Tuning an antibody against a glutaredoxin domain

The surface this antibody covered ran from the end of a helix, through a short loop and along an exposed beta strand, with both ends of the target chain close by. It offered a mix of charged side chains, aromatic rings and backbone groups free to form hydrogen bonds. The target was a glutaredoxin domain-containing protein from Oceanobacillus, possibly just one domain of it, and the binder was an Fv made of VH and VL chains.

Target sequence: MDNYDVIIYVSDNNQYCTKVVNLVKKYDVTYKIKNVTQNRDYMTEMQKKGVYGTPAMFVKGEKLSILGFQKERIHHTLRKVEN

Starting design: VH: QVQLVQSGAEVKKPGSSVKVSCKASGGTIRSYVISWVRQAPGQGLEWMGWIFLLEGKINYAQKFQGRVIITADESSNTAYMELNSLKSEDTAVYYCAKIRKGAVDEGGLLEPNPFNIWGQGTMVTVSS VL: DIVLTQTPLSLPVSLGDQASISCRSSQSLLYSDGDTQLHWYLQKPGQSPKLLIYKVSDRFSGVPDRFSGSGSGTDFTLKISRVEAEDLGVYFCSQTLQTTSITFGAGTKLELK

Modelled complex:
Amino acid sequence: MDNYDVIIYVSDNNQYCTKVVNLVKKYDVTYKIKNVTQNRDYMTEMQKKGVYGTPAMFVKGEKLSILGFQKERIHHTLRKVEN
Amino acid sequence: QVQLVQSGAEVKKPGSSVKVSCKASGGTIRSYVISWVRQAPGQGLEWMGWIFLLEGKINYAQKFQGRVIITADESSNTAYMELNSLKSEDTAVYYCAKIRKGAVDEGGLLEPNPFNIWGQGTMVTVSS
Amino acid sequence: DIVLTQTPLSLPVSLGDQASISCRSSQSLLYSDGDTQLHWYLQKPGQSPKLLIYKVSDRFSGVPDRFSGSGSGTDFTLKISRVEAEDLGVYFCSQTLQTTSITFGAGTKLELK
Repeated sequence: MDNYDVIIYVSDNNQYCTKVVNLVKKYDVTYKIKNVTQNRDYMTEMQKKGVYGTPAMFVKGEKLSILGFQKERIHHTLRKVEN
Repeated sequence: QVQLVQSGAEVKKPGSSVKVSCKASGGTIRSYVISWVRQAPGQGLEWMGWIFLLEGKINYAQKFQGRVIITADESSNTAYMELNSLKSEDTAVYYCAKIRKGAVDEGGLLEPNPFNIWGQGTMVTVSS
Repeated sequence: DIVLTQTPLSLPVSLGDQASISCRSSQSLLYSDGDTQLHWYLQKPGQSPKLLIYKVSDRFSGVPDRFSGSGSGTDFTLKISRVEAEDLGVYFCSQTLQTTSITFGAGTKLELK
């Protein structure tokens, strides 16, 4: 995990990736978007973490990633790390 | 809750330098973009520059390029703004402010977010 | 640099009045993500500025409903539906579209008649 609060793996042409990014923008968090369609190293990186689909969100201090657009889970998790 | 607490008021002579501190509490300054904004008495707000320690990036307003140095010390959780070659027109209240967090894009450019947390301000008076 | 022109520079009011403050930008403030990067701050007497409204119309946390922002293109407006004593101070618009050249309007002082 780089020194960001949130890492989001996304792919092109995925409306749920757009929804996750737009939701994350509502919180006072630093986030990095890793587009697996545009950079295959990000695909390999994500798969080494045991995740094979997008959107996938990793939050600093959380053990489990958040897969897909899980609005309530994203909200509660980001509330814990928001500054 | 995040707070920014600045060092106390200073009186300086022309030609000298001032270094204002901005200590963060309730968060980690490494992850913040800290901006400096000044306000001359009875005047508006003037942006001076910002630092983003996490990305190793610093930007200065053109007007202050060459006179201002913005730094941060992660171990003390404190940002600093140093203004050199002081003139009477540098008399102002100096604010630090945190830019609301956001994305770092592919080129490392800062997402264009507003200032969501402000320090209390530091009066710097440059006499004569 | 993007120039922001505020009108009026001084706005005398009575408590309970509606107030309207204008900010005009020398160019579009639309960012590539579809958001317009025009923000409003309130500086109460003796205090630091505080974020009031961001991205034209979004109220910052804790800001009362009597504050509303609107606008499009280069013309933006801040409205206060019923002015209260705690609303007195100087209102600044600001743009962050150019993160290396952030600018502010000159301010509008909201004061009692």

Every structure and binding outcome here is a computed prediction, with no laboratory measurement behind it. Residues are numbered sequentially along each chain, not by an antibody scheme. At each step a script mutated the working design, the best so far, and the result was compared with it.

Step 1. VH Ile117Tyr improved predicted binding and was carried forward. Neither the isoleucine nor the tyrosine, at the end of CDR-H3, kept steady contact with the target, so the contacts did not explain the gain. The ring may have helped support the loop.

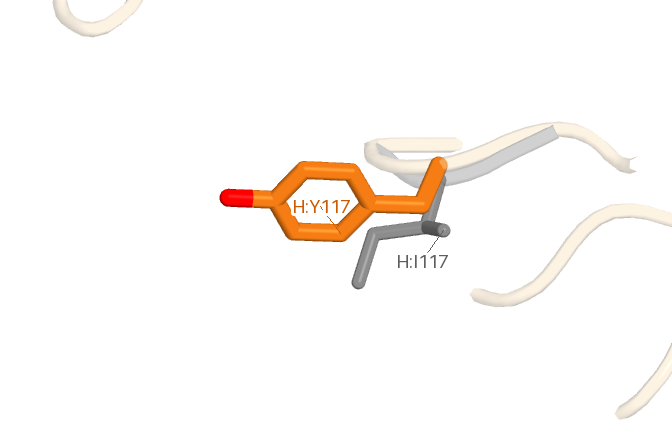
VH Ile117Tyr, with no target residue near enough to draw; close-ups show old side chains in gray, new ones in orange and target residues in blue. Here and below, any dashes link polar atoms that lie close in one sampled model; a bond that most other predictions lack is treated as absent in the text.

Step 2. With VH Arg30Tyr + Glu55Ala + Ala103Tyr + Glu106Phe, the design was less likely to bind, by the model. VH Tyr30 settled against target Asn3, and VH Tyr103 lay along target Tyr31, Lys32 and Ile33. However, alanine at VH 55 in CDR-H2 gave up a hydrogen bond to target Tyr4 and a salt bridge to Lys32. VH Phe106 only grazed target Tyr4, whereas the glutamate had rested against Ile33 and Asn35. Removing two acids near a target lysine may have outweighed the added packing.

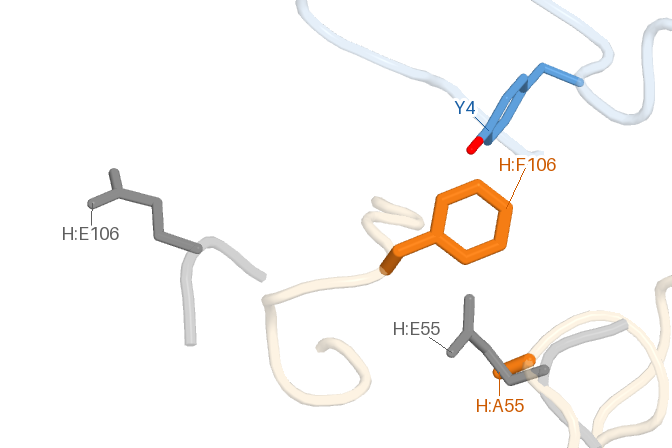
VH Glu106Phe and Glu55Ala beside target Tyr4.

Step 3. VL Asp33Gly reduced predicted binding. This CDR-L1 aspartate had formed a salt bridge with Lys25 on the target helix, while glycine merely brushed target Asn22. As the only mutation, it suggested that a negative charge facing Lys25 was worth keeping.

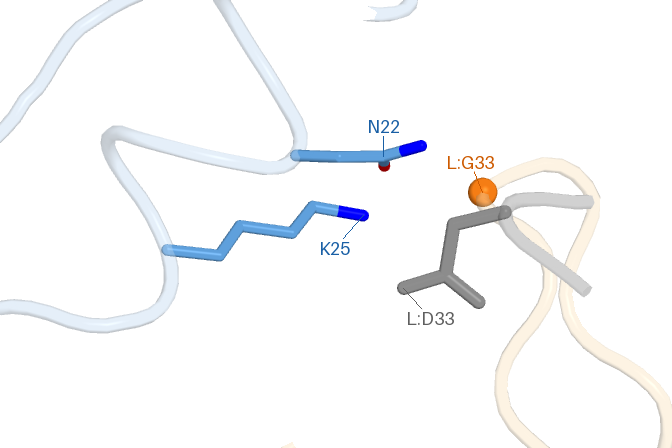
VL Asp33Gly with target Asn22 and Lys25.

Step 4. VH Ala103Ile left the design far less likely to bind, by the model. The CDR-H3 alanine had sat against target Tyr31, and with isoleucine the antibody could no longer be placed reliably. Size alone seemed an unlikely cause, since tyrosine had found room in step 2. Isoleucine branches right beside the backbone, which may have crowded this part of the loop.

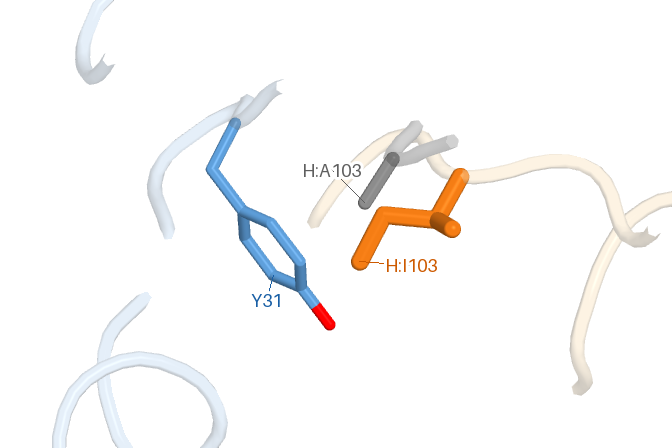
VH Ala103Ile next to target Tyr31.

Step 5. Predicted binding fell with VH Arg30Lys + Val104Glu. The CDR-H1 lysine lost the arginine's faint touch on target Asn3. VH Glu104 still met target Tyr4 and kept the backbone hydrogen bond to Tyr31, but lost the one to Ile33. VH Leu54 and Glu55 also let go of target Tyr4. A carboxylate was plausibly a poorer neighbor for that ring than valine.

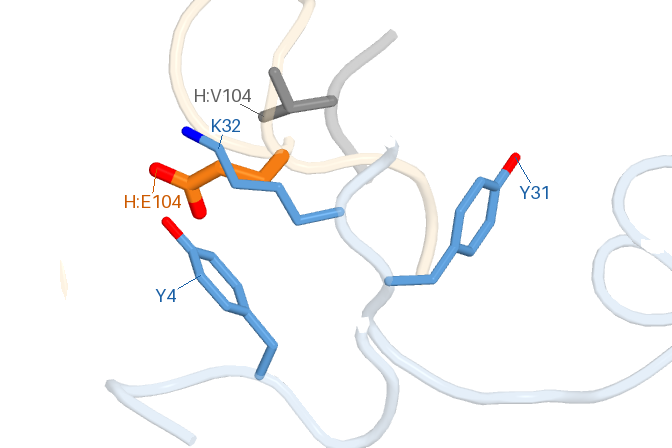
VH Val104Glu with target Tyr4, Tyr31 and Lys32.

Step 6. VH Gly102Ser + VL Tyr31Leu sharply reduced predicted binding, and no dependable binding position emerged. VL Tyr31 had made no lasting target contact, whereas VH Gly102 had lain close to target Val29, Thr30 and Tyr31. The glycine was the likelier source of trouble, since even a small side chain can obstruct a close approach between backbones, but it was not tested alone.

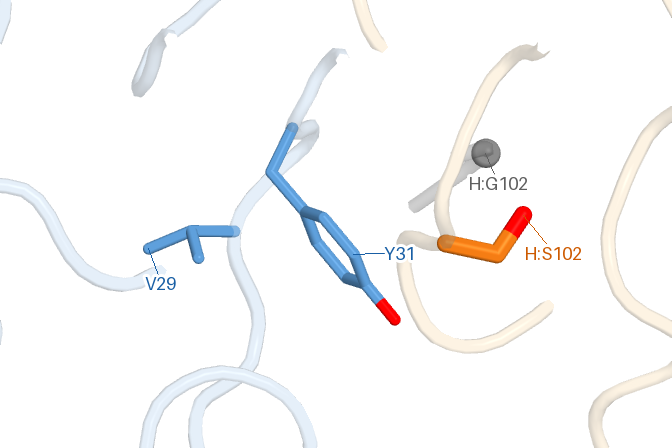
VH Gly102Ser beside target Val29 and Tyr31.

Step 7. VH Arg100Lys + Asp105Glu made binding more likely, by the model, and both joined the working design. The arginine had hydrogen-bonded to the backbone of target Tyr27 and leaned on Asp28. Lysine bonded to the backbones of both Lys25 and Tyr27, its compact charged tip perhaps suiting the carbonyls at the helix end. VH Glu105 lost the aspartate's slight contact with target Ile33. Elsewhere, salt bridges formed from VH Glu106 to target Lys32 and from VL Asp35 to target Lys25, while VH Glu55 lost its bond to target Tyr4.

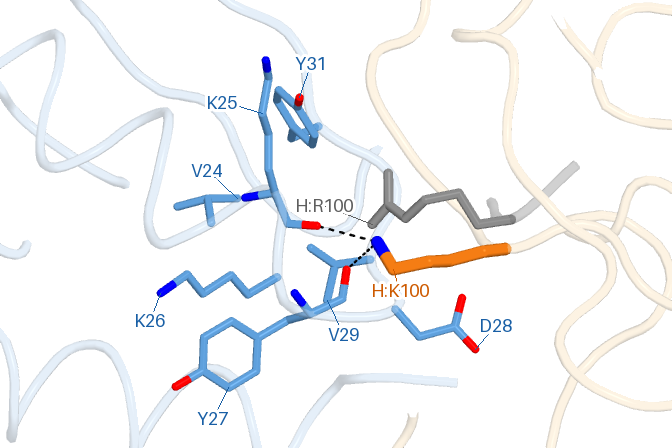
VH Arg100Lys among target residues Val24 to Val29 and Tyr31.

Step 8. After VH Tyr32Phe + Glu106Asp + Tyr117Ile + VL Gln37Tyr, predicted binding was much reduced. VH Asp106 preserved the salt bridge to target Lys32, and VL 37 stayed clear of the target. But VH Phe32 had a looser hold on target Asn83 than tyrosine, and VH Ile117 lost the light touch that Tyr117 by then had on target Asp28 and Asn83. The bridge from VL Asp33 to target Lys25 also broke. Several losses may have added up.

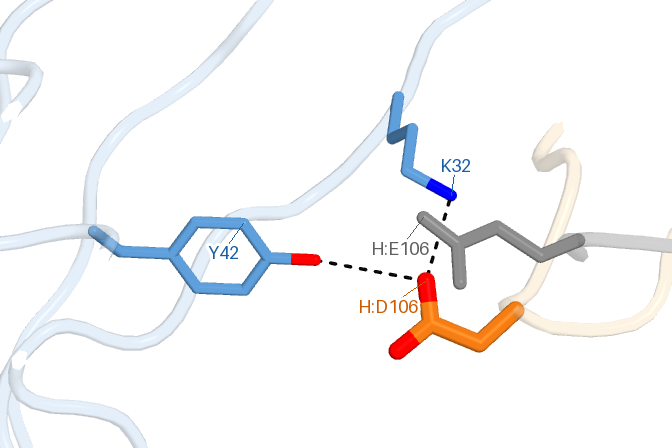
VH Glu106Asp with target Lys32 and Tyr42.

Step 9. VH Ile99Ala + Lys100Arg + Ala103Ile + VL Leu30Val made the design much less likely to bind, by the model. VH 99 and VL 30 had no steady target contacts before or after. VH Arg100 bonded to the backbone of target Lys25 and Lys26 instead of Lys25 and Tyr27, and VH Ile103 reached target Ile33 as well as Tyr31. VH Glu106 lost its bridge to target Lys32, and VH Glu111 its hydrogen bond to target Tyr31. Given steps 4 and 7, both Ile103 and Arg100 were suspects.

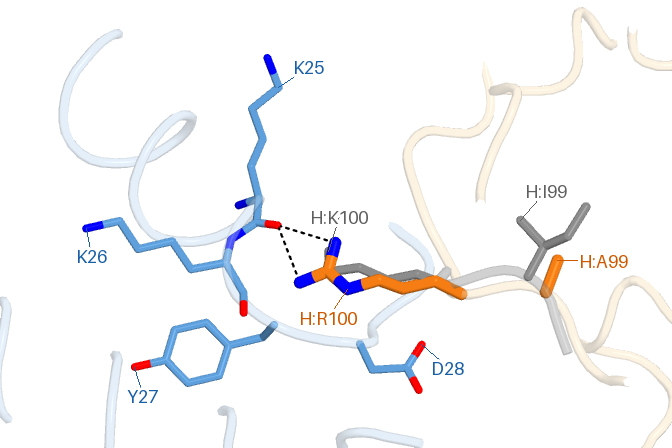
VH Lys100Arg and Ile99Ala near target Lys25, Lys26, Tyr27 and Asp28.

Step 10. VH Val33Leu + Ile99Ala + Ala103Leu + VL Leu30Val improved predicted binding, and all four were kept. Only VH 103 contacted the target: leucine stretched across Tyr31, Lys32 and Ile33, where alanine had met just Tyr31. Branching one carbon farther out than isoleucine, it may have covered the strand without crowding the backbone, though the credit could be shared. VH Glu55 regained its bond to target Tyr4. The VH Glu106 and Glu111 contacts vanished as in step 9, so they appeared dispensable.

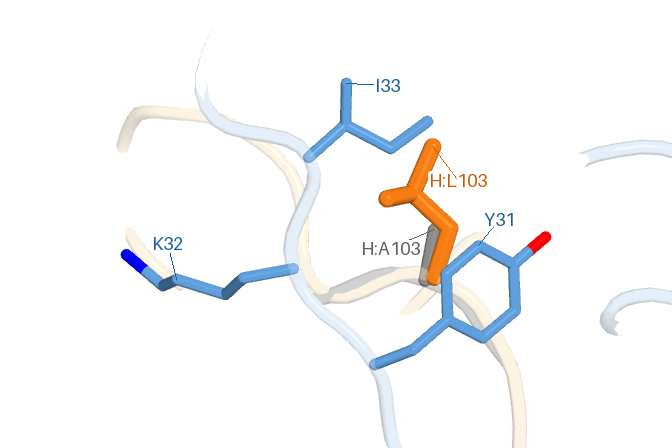
VH Ala103Leu against target Tyr31, Lys32 and Ile33.

Step 11. VH Arg30Val + Tyr32Leu + Gly102Asn + Val104Thr brought a steep drop in predicted binding. The modelled complex was too uncertain to read new contacts from. Previously, VH Arg30 had hydrogen-bonded to target Asn3 and VH Tyr32 had rested on target Asn83, while VH Gly102 and Val104 had paired with the backbone of target Val29 and Tyr31. Disturbing that pairing was one plausible cause.

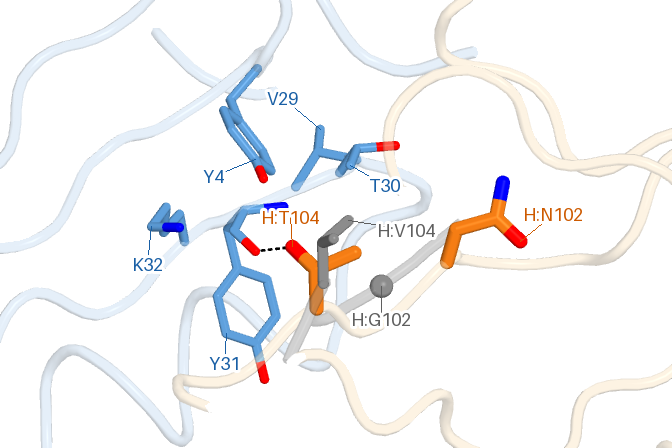
VH Val104Thr and Gly102Asn with target Tyr4 and Val29 to Lys32.

Step 12. The model rated VH Gly26His + Leu103Trp + Val104Ile + Asn116Ser far less likely to bind. VH Trp103, despite its size, touched only target Tyr31. VH Ser116 lost the asparagine's hydrogen bond to target Asp28, perhaps being too short, and VH His26 lost glycine's marginal contact with target Asn83. VH Ile104 kept valine's contacts and added target Thr30, but VH Leu54 came away from target Tyr4.

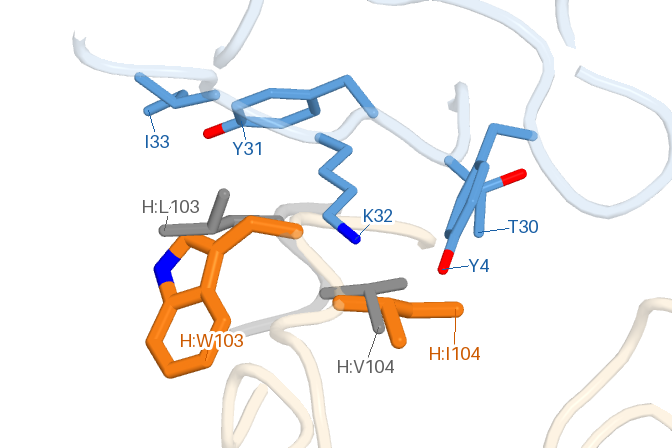
VH Val104Ile and Leu103Trp with target Tyr4 and Thr30 to Ile33.

Step 13. VH Leu103Ala + Tyr117Ile, both returns to starting residues, greatly reduced predicted binding. VH Ala103 no longer reached target Lys32 or Ile33, and VH Ile117 grazed target Asn83 but not Asp28. VH Leu54 and Glu55 also lost their grip on target Tyr4. This supported the value of Leu103 and Tyr117 as a pair, without separating their contributions.

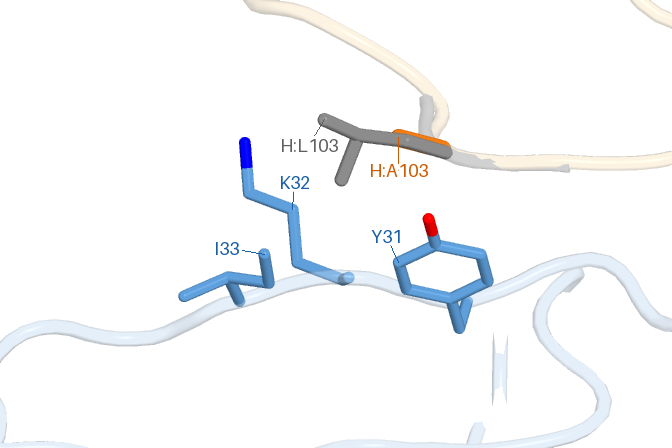
VH Leu103Ala opposite target Tyr31, Lys32 and Ile33.

Step 14. With VH Lys101Tyr + Asn116Gly, binding became much less likely, by the model, which found no convincing arrangement of the partners. VH Lys101 had formed a salt bridge with target Asp5, hydrogen-bonded to Asp28 and Asn83, and lain along Val29 and Thr30. VH Asn116 had also bonded to target Asp28. Tyrosine lacks the charge and glycine the amide, so this acidic patch probably lost important partners.

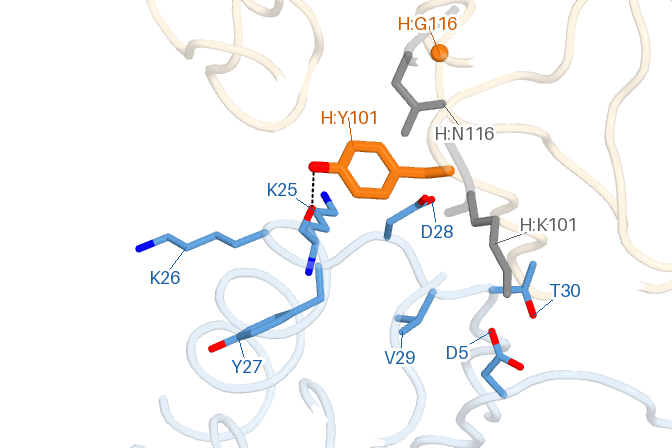
VH Lys101Tyr and Asn116Gly near target Asp5 and Lys25 to Thr30.

Step 15. Predicted binding was greatly reduced by VH Lys100Thr + Leu103Met + Val104Ala + VL Lys55Ile. The CDR-L2 mutation removed a positive charge near target Lys25, in principle a help. However, VH Thr100 lost the backbone bonds to target Lys25 and Tyr27, VH Met103 met only target Tyr31, and VH Ala104 gave up firm contact with target Tyr4 and the backbone bond to Tyr31. VH Lys101 also left target Asp28, suggesting that the loop had loosened broadly.

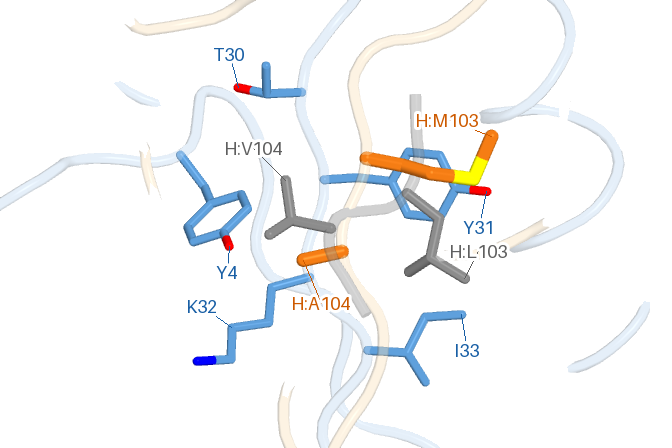
VH Val104Ala and Leu103Met with target Tyr4 and Thr30 to Ile33.

Step 16. VH Tyr32Trp + Leu54Ile + Glu55Tyr + Gly102Arg yielded a design far less likely to bind, by the model. VH Trp32 only skimmed target Asn83. VH Ile54 kept target Asn3 but lost Tyr4, and VH Tyr55 made no replacement for the glutamate's hydrogen bond. VH Arg102 lost the backbone pairing with target Val29 and Tyr31, again hinting that this position had little room for a side chain.

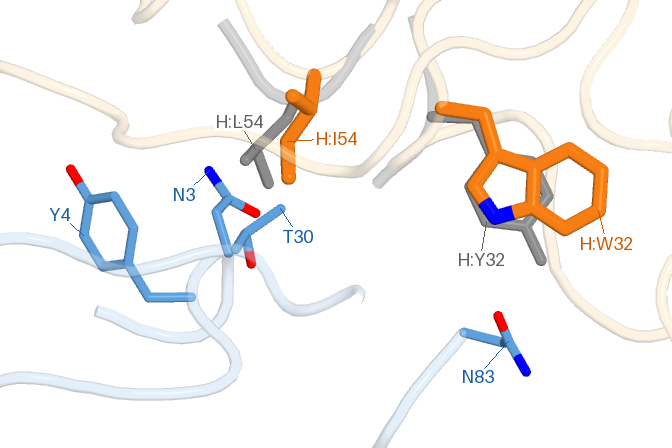
VH Leu54Ile and Tyr32Trp with target Asn3, Tyr4, Thr30 and Asn83.

The best design overall came from step 10. It carried VH Val33Leu + Ile99Ala + Arg100Lys + Ala103Leu + Asp105Glu + Ile117Tyr + VL Leu30Val. Its interface was modelled with confidence, and predicted binding was greatly improved over the start.

Final design: VH: QVQLVQSGAEVKKPGSSVKVSCKASGGTIRSYLISWVRQAPGQGLEWMGWIFLLEGKINYAQKFQGRVIITADESSNTAYMELNSLKSEDTAVYYCAKAKKGLVEEGGLLEPNPFNYWGQGTMVTVSS VL: DIVLTQTPLSLPVSLGDQASISCRSSQSLVYSDGDTQLHWYLQKPGQSPKLLIYKVSDRFSGVPDRFSGSGSGTDFTLKISRVEAEDLGVYFCSQTLQTTSITFGAGTKLELK

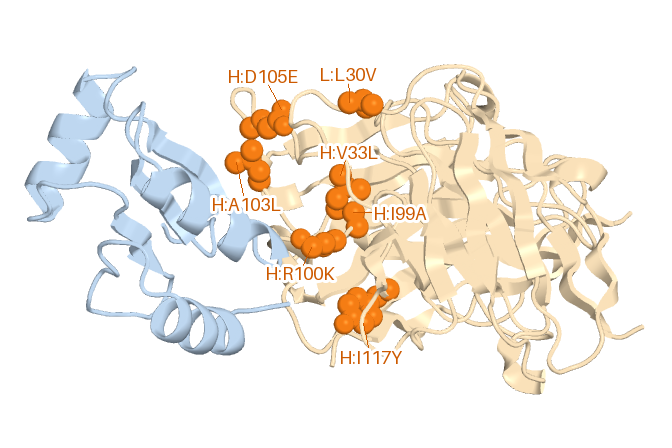
The whole final complex, with the target in pale blue, the binder in pale orange and side chains that differ from the start as orange spheres.

Against this target, the predictions favor a CDR-H3 that pairs backbone to backbone with target Val29 and Tyr31. That means glycine at VH 102, leucine at VH 103 to cover target Tyr31 to Ile33, and valine at VH 104 against target Tyr4. They also favor lysine at VH 100 for the carbonyls at the helix end, lysine at VH 101 for target Asp5, and VH Lys98 and Asn116 for target Asp28.

Around that core, the favored design sets VL Asp33 and Asp35 opposite target Lys25, VH Leu54 and Glu55 against target Tyr4, and VH Tyr32 against target Asn83. Tyrosine at VH 117 helps despite little direct contact. The clearest things to avoid, each tested alone, are isoleucine at VH 103 and glycine in place of VL Asp33. Adding a side chain at VH 102 or removing the charge at VH 100 or 101 also looks costly, though that evidence comes only from combined mutations.